# Design review: a minibinder for a bacterial polyisoprenoid-binding protein

The starting design is a 67-residue minibinder that lays a four-stranded sheet against a bacterial polyisoprenoid-binding protein.

Target: MSIAPDVRGVNVPLAGDYEIDPQHSMIGFVVRHLMVSKVRGRFNAFTGTLHVAGDPAESKVTVEIDLASIDTGSDQRDEHLRSADFFDVANDPTMNFTATGMAWSGDETGRVTGDLTLHGVTRPVTLDFEYLGAITDPMAGGTRVGFSAVGMLDREEFGLTYNATLDGGGVMIGKSISLELEVEALRES

Starting design: MSERLSRLFRNERGELVEVKARVYEPRRGSWIIWIRVRKNGEVAYYRVPSSEREDVLRYFELVVAAQ

Here is the predicted structure of the unmutated complex.
């Protein structure tokens, strides 16, 4: 196994402003199907910034996600999710997350709670995150950082209440959405 | 799809060593691999090239199988 050595013992990211790199990040989710399996999806288009402060209470996160970029591996499902039956992207094209303050719990882990605006509704969402480390970016020469995060939301709190109203079939799609995030960001000089 | 891999062991000097890997595919065919090695309270971070993905996975598979 060949591993390119890079960064020395840095337990928290270097303070500064970072731009999320969508080409090396993944905004994923998992929804349970009641009796059978999980449906996994992602959003392929998004932008965001991280402000890392020396005082974690002053750190900030801003992310904007293009809902039309949803990808569950099924063209038919994705078209339905974009329609007025669900996201209604023609009228509500983005999902936005903003947070101020990070709470580090040690050993490169922490928690952030922010406001998620989705379908015209704003609710708090908590993310448990892990700092994956930093490298010097070979192209830009600046600091590149990695984070992994998980969270959960109830889609019905955002008015996304579609479920199988198919002939007496009951509830087909779970309302609890597990979030699975992998983020890389590049420090602005 | 993403994977979290972890190994915790004592080396021959009795030091506790933790190796964690995070492997994910943000775009088809393009893998990101982060590795964290912690020993004696010191941490080293590595971002490993996509071409090394199979070696990273094999490292964790072989270690698990040997336990």
């Amino acid at each position: 196994m060949s591993i390119a050595p890079d960064v020395r013992g840095v337990n928290v990211p270097l303070a500064g402003d970072y731009e999320i790199d969508p080409q090396h990040s993944m905004i994923g989710f998992v929804v349970r199907h009641l009796m059978v399996s999980k449906v996994r999806g992602r959003f392929n288009a998004f932008t965001g910034t991280l402000h890392v402060a020396g005082d974690p209470a002053e750190s900030k996160v801003t992310v904007e996600i293009d809902l039309a970029s949803i990808d569950t591996g099924s063209d038919q499902r994705d078209e339905h999710l974009r329609s007025a039956d669900f996201f209604d992207v023609a009228n509500d094209p983005t999902m936005n997350f903003t947070a101020t303050g990070m709470a580090w719990s040690g050993d490169e882990t922490g928690r952030v709670t922010g406001d998620l605006t989705l379908h015209g509704v704003t609710r708090p969402v908590t993310l448990d995150f892990e700092y994956l480390g930093a490298i010097t970016d070979p192209m830009a020469g600046g600091t590149r950082v990695g984070f992994s995060a998980v969270g959960m939301l109830d889609r019905e709190e955002f008015g996304l209440t579609y479920n199988a109203t198919l002939d007496g079939g009951g509830v087909m799609i779970g309302k609890s959405i597990s979030l699975e995030l992998e983020v890389e960001a590049l420090r602005e000089s | 799809m993403s994977e979290r891999l972890s190994r915790l062991f004592r080396n021959e000097r009795g030091e506790l060593v933790e190796v964690k890997a995070r492997v994910y595919e943000p775009r088809r065919g393009s893998w990101i691999i982060w590795i964290r090695v912690r020993k004696n309270g010191e941490v080293a971070y590595y971002r490993v090239p996509s071409s090394e993905r199979e070696d990273v996975l094999r490292y964790f598979e072989l270690v698990v199988a040997a336990q």

Binder W34 and Y45 cover a patch around target L132 and G133. Around them, binder R4, K20, R22, R36, R38 and R47 pair with target glutamates E108, E130, E182 and E184. The binder's E25–R27 loop meets target P22–S25 and R42.

All structures here are models, so every effect on binding is a prediction rather than a measurement. Each variant mutates the current lead, initially the starting design, and is compared with it.

## Variant 1

E25D+R38E+E52L brings a large predicted loss. No reliable pose emerges, so only the old contacts offer clues. Binder E25 holds target R42 through its backbone, and E52 has no lasting partner. R38E turns a strand 3 salt bridge with target E108 into a potential repulsion, a plausible but unproven cause.

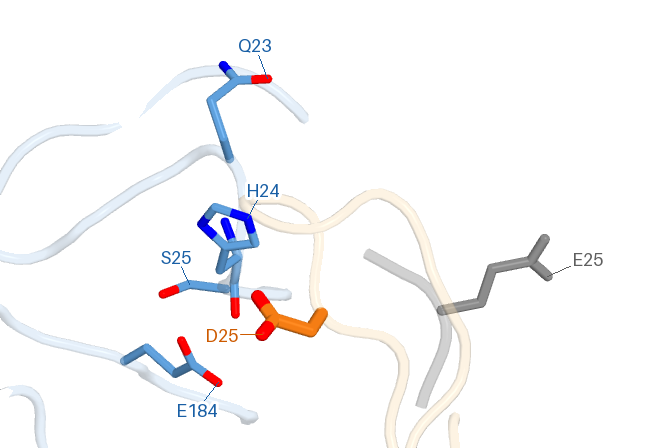
E25D overlaid on the earlier pose near target Q23, H24, S25 and E184, with the old side chain gray, the new one orange and target residues blue. Dashes in these pictures mark polar contacts in a single prediction; a bond that most other predictions lack is treated as absent in the text.

## Variant 2

With I35L+R47N+Y59E, computed binding goes down sharply. On binder strand 4, the short, neutral N47 gives up arginine's salt bridge to target E184 and only grazes I135. Binder L35 and E59 lose contact with target I3 and M1, respectively. The pose also moves, so the damage may be shared.

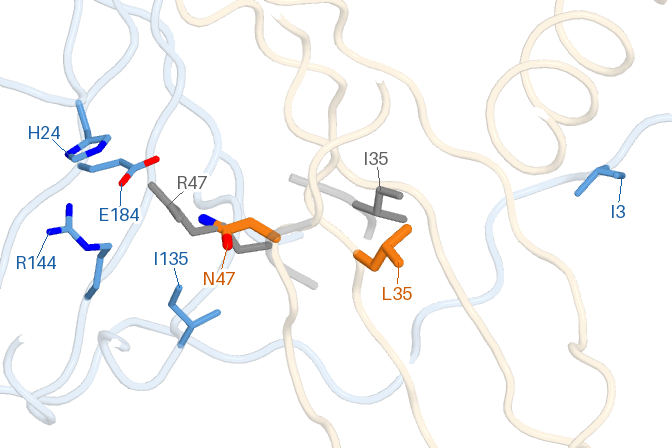
R47N and I35L with target I3, H24, I135, R144 and E184.

## Variant 3

R36K+Y45F+E52M is predicted to be helpful and becomes the current lead. Binder K36 keeps the salt bridges to target E108 and E130. F45 sheds tyrosine's hydrogen bonds but still rests on target V7 and Y131–G133, suggesting that the ring matters more than the hydroxyl. Binder M52 just brushes target M1. No single mutation can claim the gain.

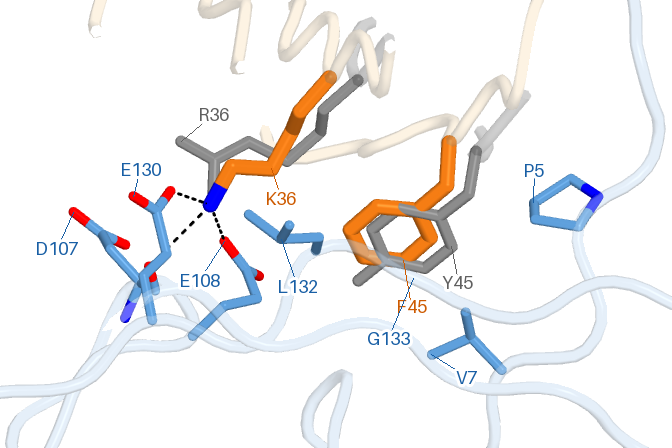
Y45F and R36K with target P5, V7, D107, E108, E130, L132 and G133.

## Variant 4

Predicted binding is far weaker for M1W+R22N+P26H, and the model cannot place the binder with confidence. In the lead, binder R22 reaches from strand 2 to target E130, L132 and S148, a span asparagine probably cannot cover. P26H replaces a rigid loop residue nestled against target Q23–S25, while M1W enlarges a marginal contact with target M26.

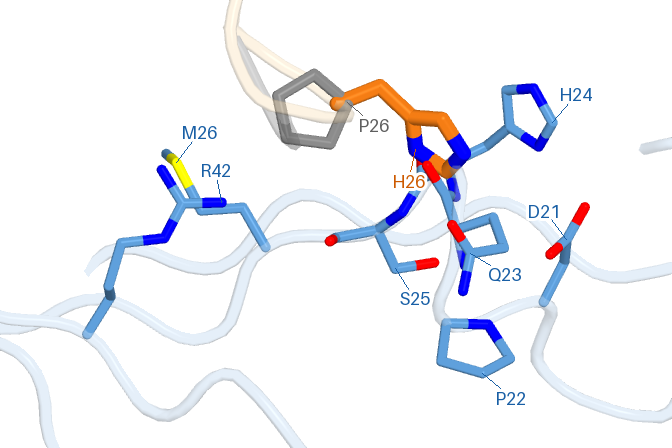
P26H overlaid on the earlier pose beside target D21–M26 and R42.

## Variant 5

R22G+R27S+R47N is greatly inferior by the score, with no dependable pose. The binder loses arginines that pair with target E130 and E184, along with R27's hydrogen bond to the target P22 backbone. Stripping so much positive charge from a face that meets acidic residues is a likely explanation.

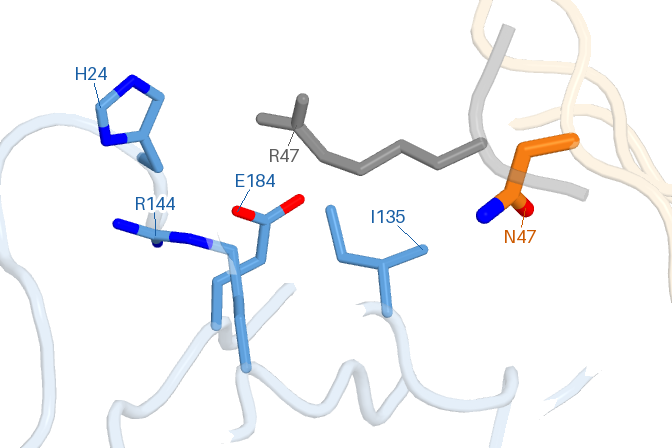
R47N overlaid on the earlier pose near target H24, I135, R144 and E184.

## Variant 6

R27H+I32V+R38L is predicted to be harmless but no improvement, so the lead stays. Binder H27 trades a hydrogen bond to target P22 for packing on Q23, and may ease repulsion from target R42. Binder V32 still touches target H24. L38 gives up salt bridges to target D107 and E108, so these appear dispensable in this combination.

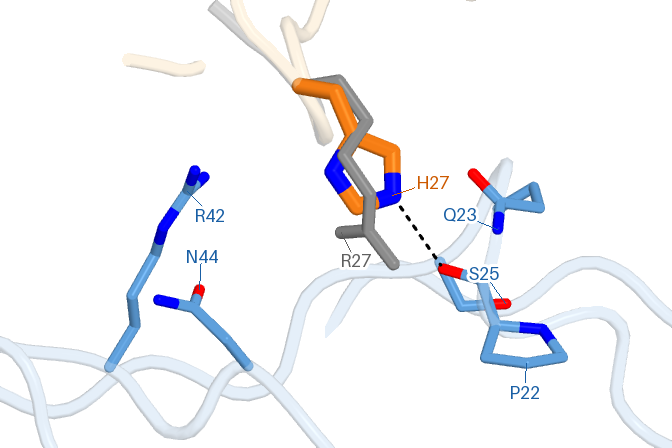
R27H with target P22, Q23, S25, R42 and N44.

## Variant 7

Computed binding goes down steeply with E25L+I32N+F45K, leaving the pose uncertain. F45K puts a charge where the binder's ring covers target V7 and L132, and burying it could be costly. I32N also makes the contact with target H24 polar, while E25L alters a residue that binds through its backbone.

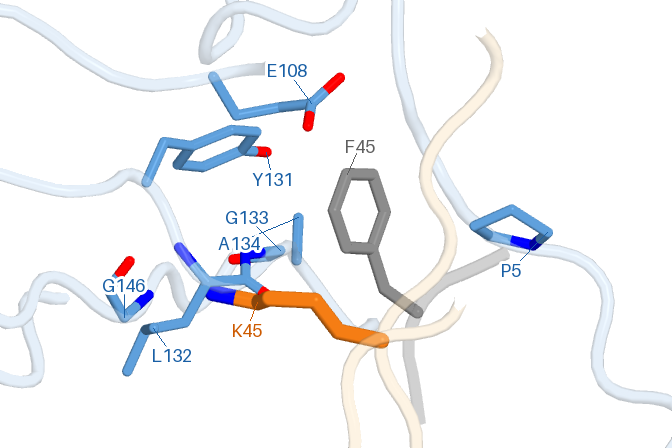
F45K overlaid on the earlier pose among target P5, E108, Y131–A134 and G146.

## Variant 8

R38K+Y46F+R47E gives a predicted loss. Binder K38 keeps the salt bridges to target D107 and E108, and F46 stays on target I3. Binder E47, however, abandons target I135 and E184. That makes the charge reversal the likeliest cause, since glutamate cannot pair with another acid.

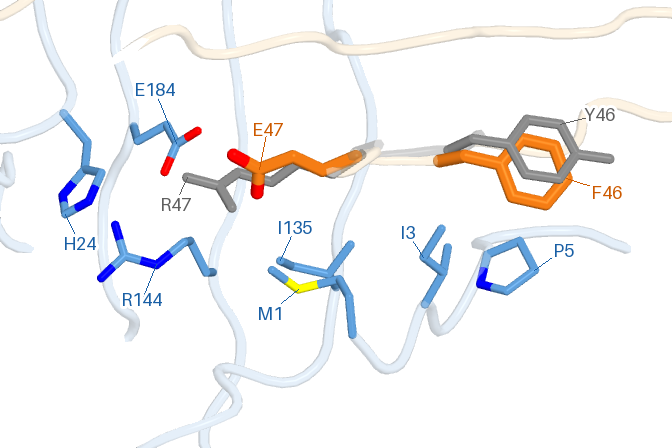
R47E and Y46F with target M1, I3, P5, H24, I135, R144 and E184.

## Variant 9

S2H+P26H+V48M is predicted to be harmful, despite new packing of binder H2 on target M26 and E180 and of binder M48 on target I3. In the binder loop, H26 bonds to the target Q23 backbone but loses the backbone bond to R42, and neighboring R27 releases target P22. Proline may be holding this loop in a useful shape.

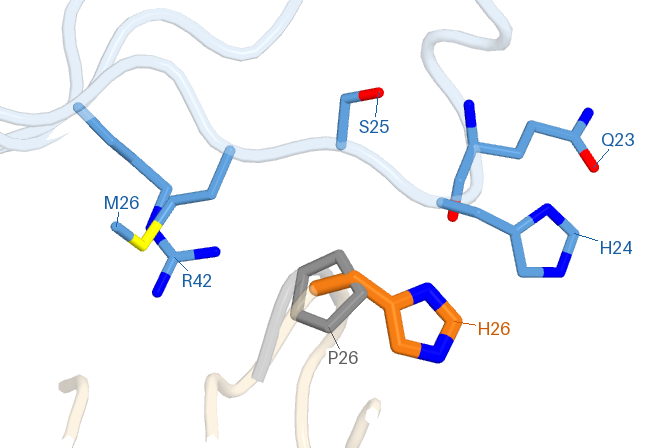
P26H with target Q23–M26 and R42.

## Variant 10

A large predicted loss follows K20N+K36F+M52L, and no convincing pose forms. Binder K20 and K36, on strands 2 and 3, both pair with target E130, and K36 also reaches E108. Neither replacement can form a salt bridge, which probably matters more than changing M52's faint contact with target M1.

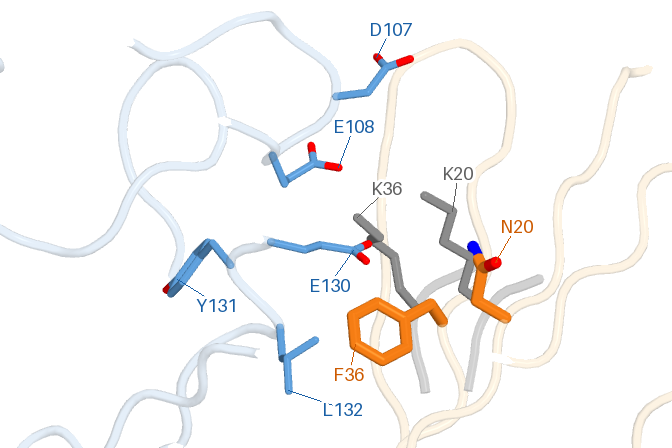
K36F and K20N overlaid on the earlier pose near target D107, E108 and E130–L132.

## Variant 11

K20F+E25S+R38E makes predicted binding much weaker, without a trustworthy pose. The binder loses K20's partnership with target E130 and puts an acid where R38 faces target D107 and E108. Since leucine is tolerated there in variant 6, repulsion may hurt more than missing salt bridges. The role of E25S is unclear.

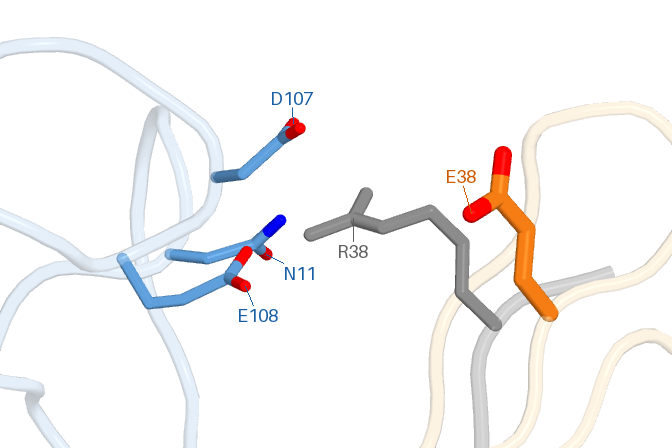
R38E overlaid on the earlier pose near target N11, D107 and E108.

## Variant 12

By the score, K36R+R38Y+F45R is far inferior, and its placement is unresolved. Binder R36 already fits the starting design, and position 38 has accepted a neutral residue. Suspicion therefore falls on F45R, which replaces the ring over target Y131–G133 with a charge, though no variant tests it alone.

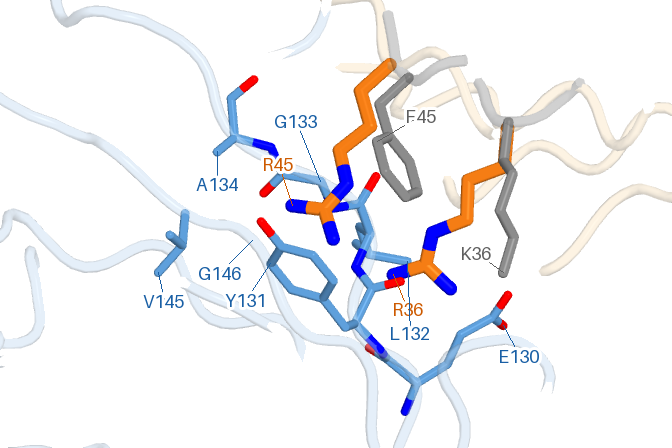
F45R and K36R overlaid on the earlier pose near target E130–A134, V145 and G146.

## Variant 13

Computed binding goes up with E12R+I32V+I35V, and all three carry forward as the current lead. The mutated sites explain little: binder V32 keeps the contact with target H24, while positions 12 and 35 have no steady partner before or after. Elsewhere, binder R22 takes over from R4 in pairing with target E182. The added positive charge might suit this acidic surface.

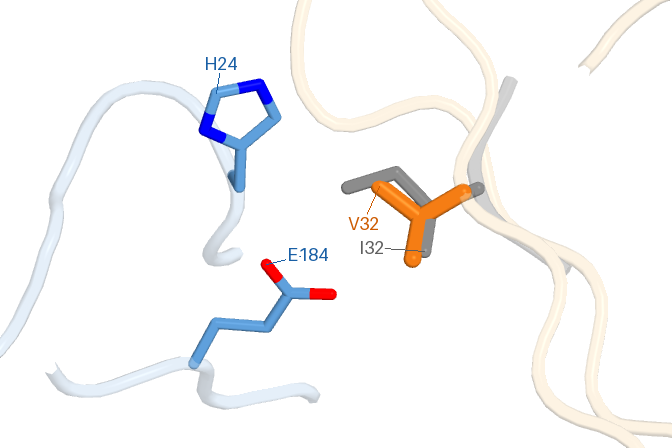
I32V with target H24 and E184.

## Variant 14

M1N+S6A+S51D is predicted to be very harmful. Binder N1, like the methionine before it, only skims the target near R40, and positions 6 and 51 make no lasting contact. Binder R22 loses target L132, S148 and E182, and binder E18 now lies near the like-charged target E130. The contacts do not reveal which mutation triggers this.

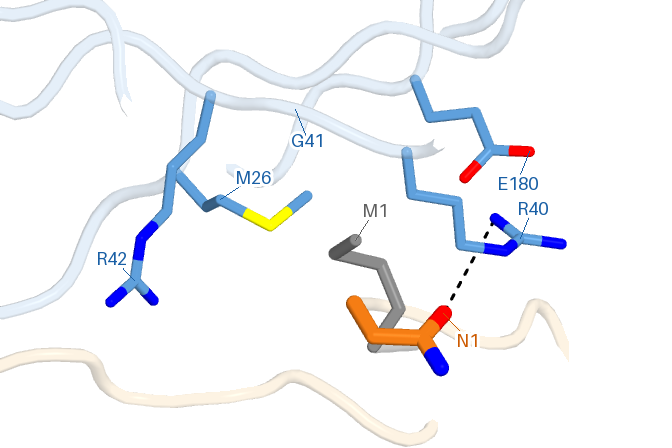
M1N with target M26, R40–R42 and E180.

## Variant 15

Predicted binding is weaker with A44R+V48H+A66S. On binder strand 4, R44 loses a light touch on target V7 and H48 leaves target I3; helix position 66 has no steady contact either way. The binder shifts, and its R22 again releases target L132, S148 and E182, which may account for the loss.

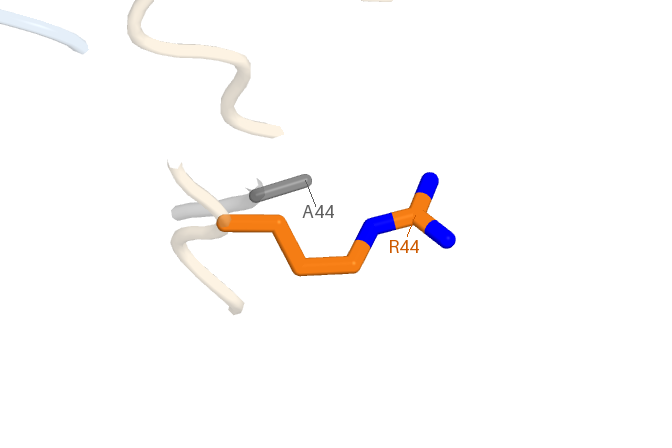
A44R, with the old binder overlaid on the new pose and no target residue close enough to draw.

## Variant 16

M1N+V48Y+M52E yields a predicted gain and becomes the current lead. Binder Y48 and E52 both give up packing on target I3, and N1 only grazes target R42, so direct contacts do not explain it. Elsewhere, binder R4, K20 and Y24 gain polar links to target E130, E108 and E184, respectively. M1N also appears in variant 14, so it cannot alone account for both outcomes.

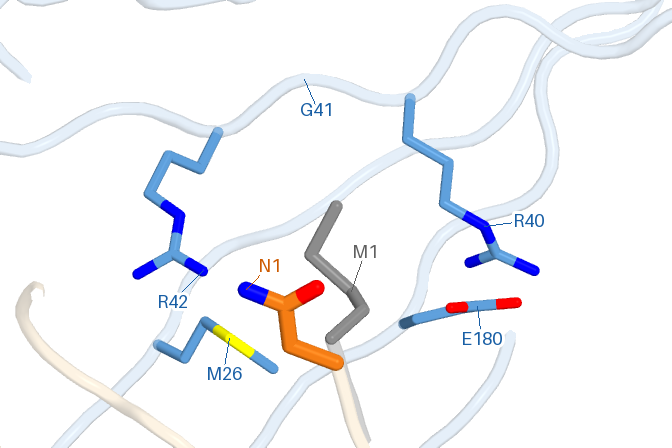
M1N beside target M26, R40–R42 and E180.

## What this target wants

Variant 16 is the best design overall, with a confidently modeled interface and far stronger predicted binding than the start. It carries M1N+E12R+I32V+I35V+R36K+Y45F+V48Y, with position 52 back to glutamate.

Final design: NSERLSRLFRNRRGELVEVKARVYEPRRGSWVIWVKVRKNGEVAFYRYPSSEREDVLRYFELVVAAQ

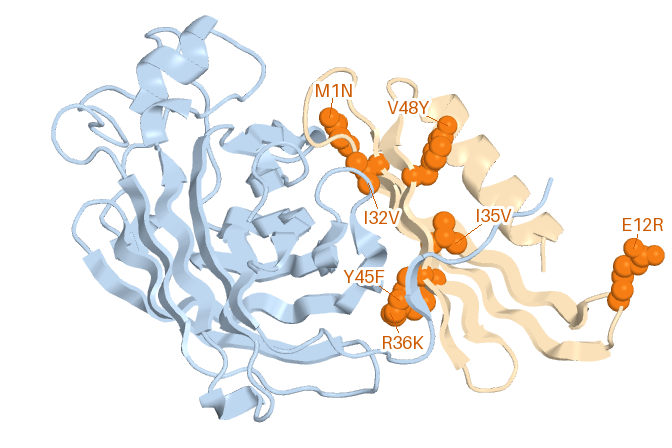
The final complex, with the target pale blue, the binder pale orange and side chains that differ from the start as orange spheres.

The predictions favor an aromatic center, with binder W34 and F45 over target L132–A134. W34, never mutated here, also hydrogen-bonds to target E184. Binder V43 and F45 pair their backbones with target G9, D6 and V7.

Around that center, the models favor long, basic side chains. Binder R22 serves target E182 and S148, R47 serves E184 and I135, and R4, K20 and K36 cover E130 and E108. Proline appears to suit binder position 26, against target H24 and S25. Positions 27, 32 and 38 allow some latitude.

Because mutations always come in groups, the cautions are inferences. The predictions argue against a charge at binder position 45, acids at 38 or 47, neutral replacements for K20, K36, R22 or R47, and histidine at 26. They also disfavor changes, even away from the interface, that dislodge binder R22 from target L132.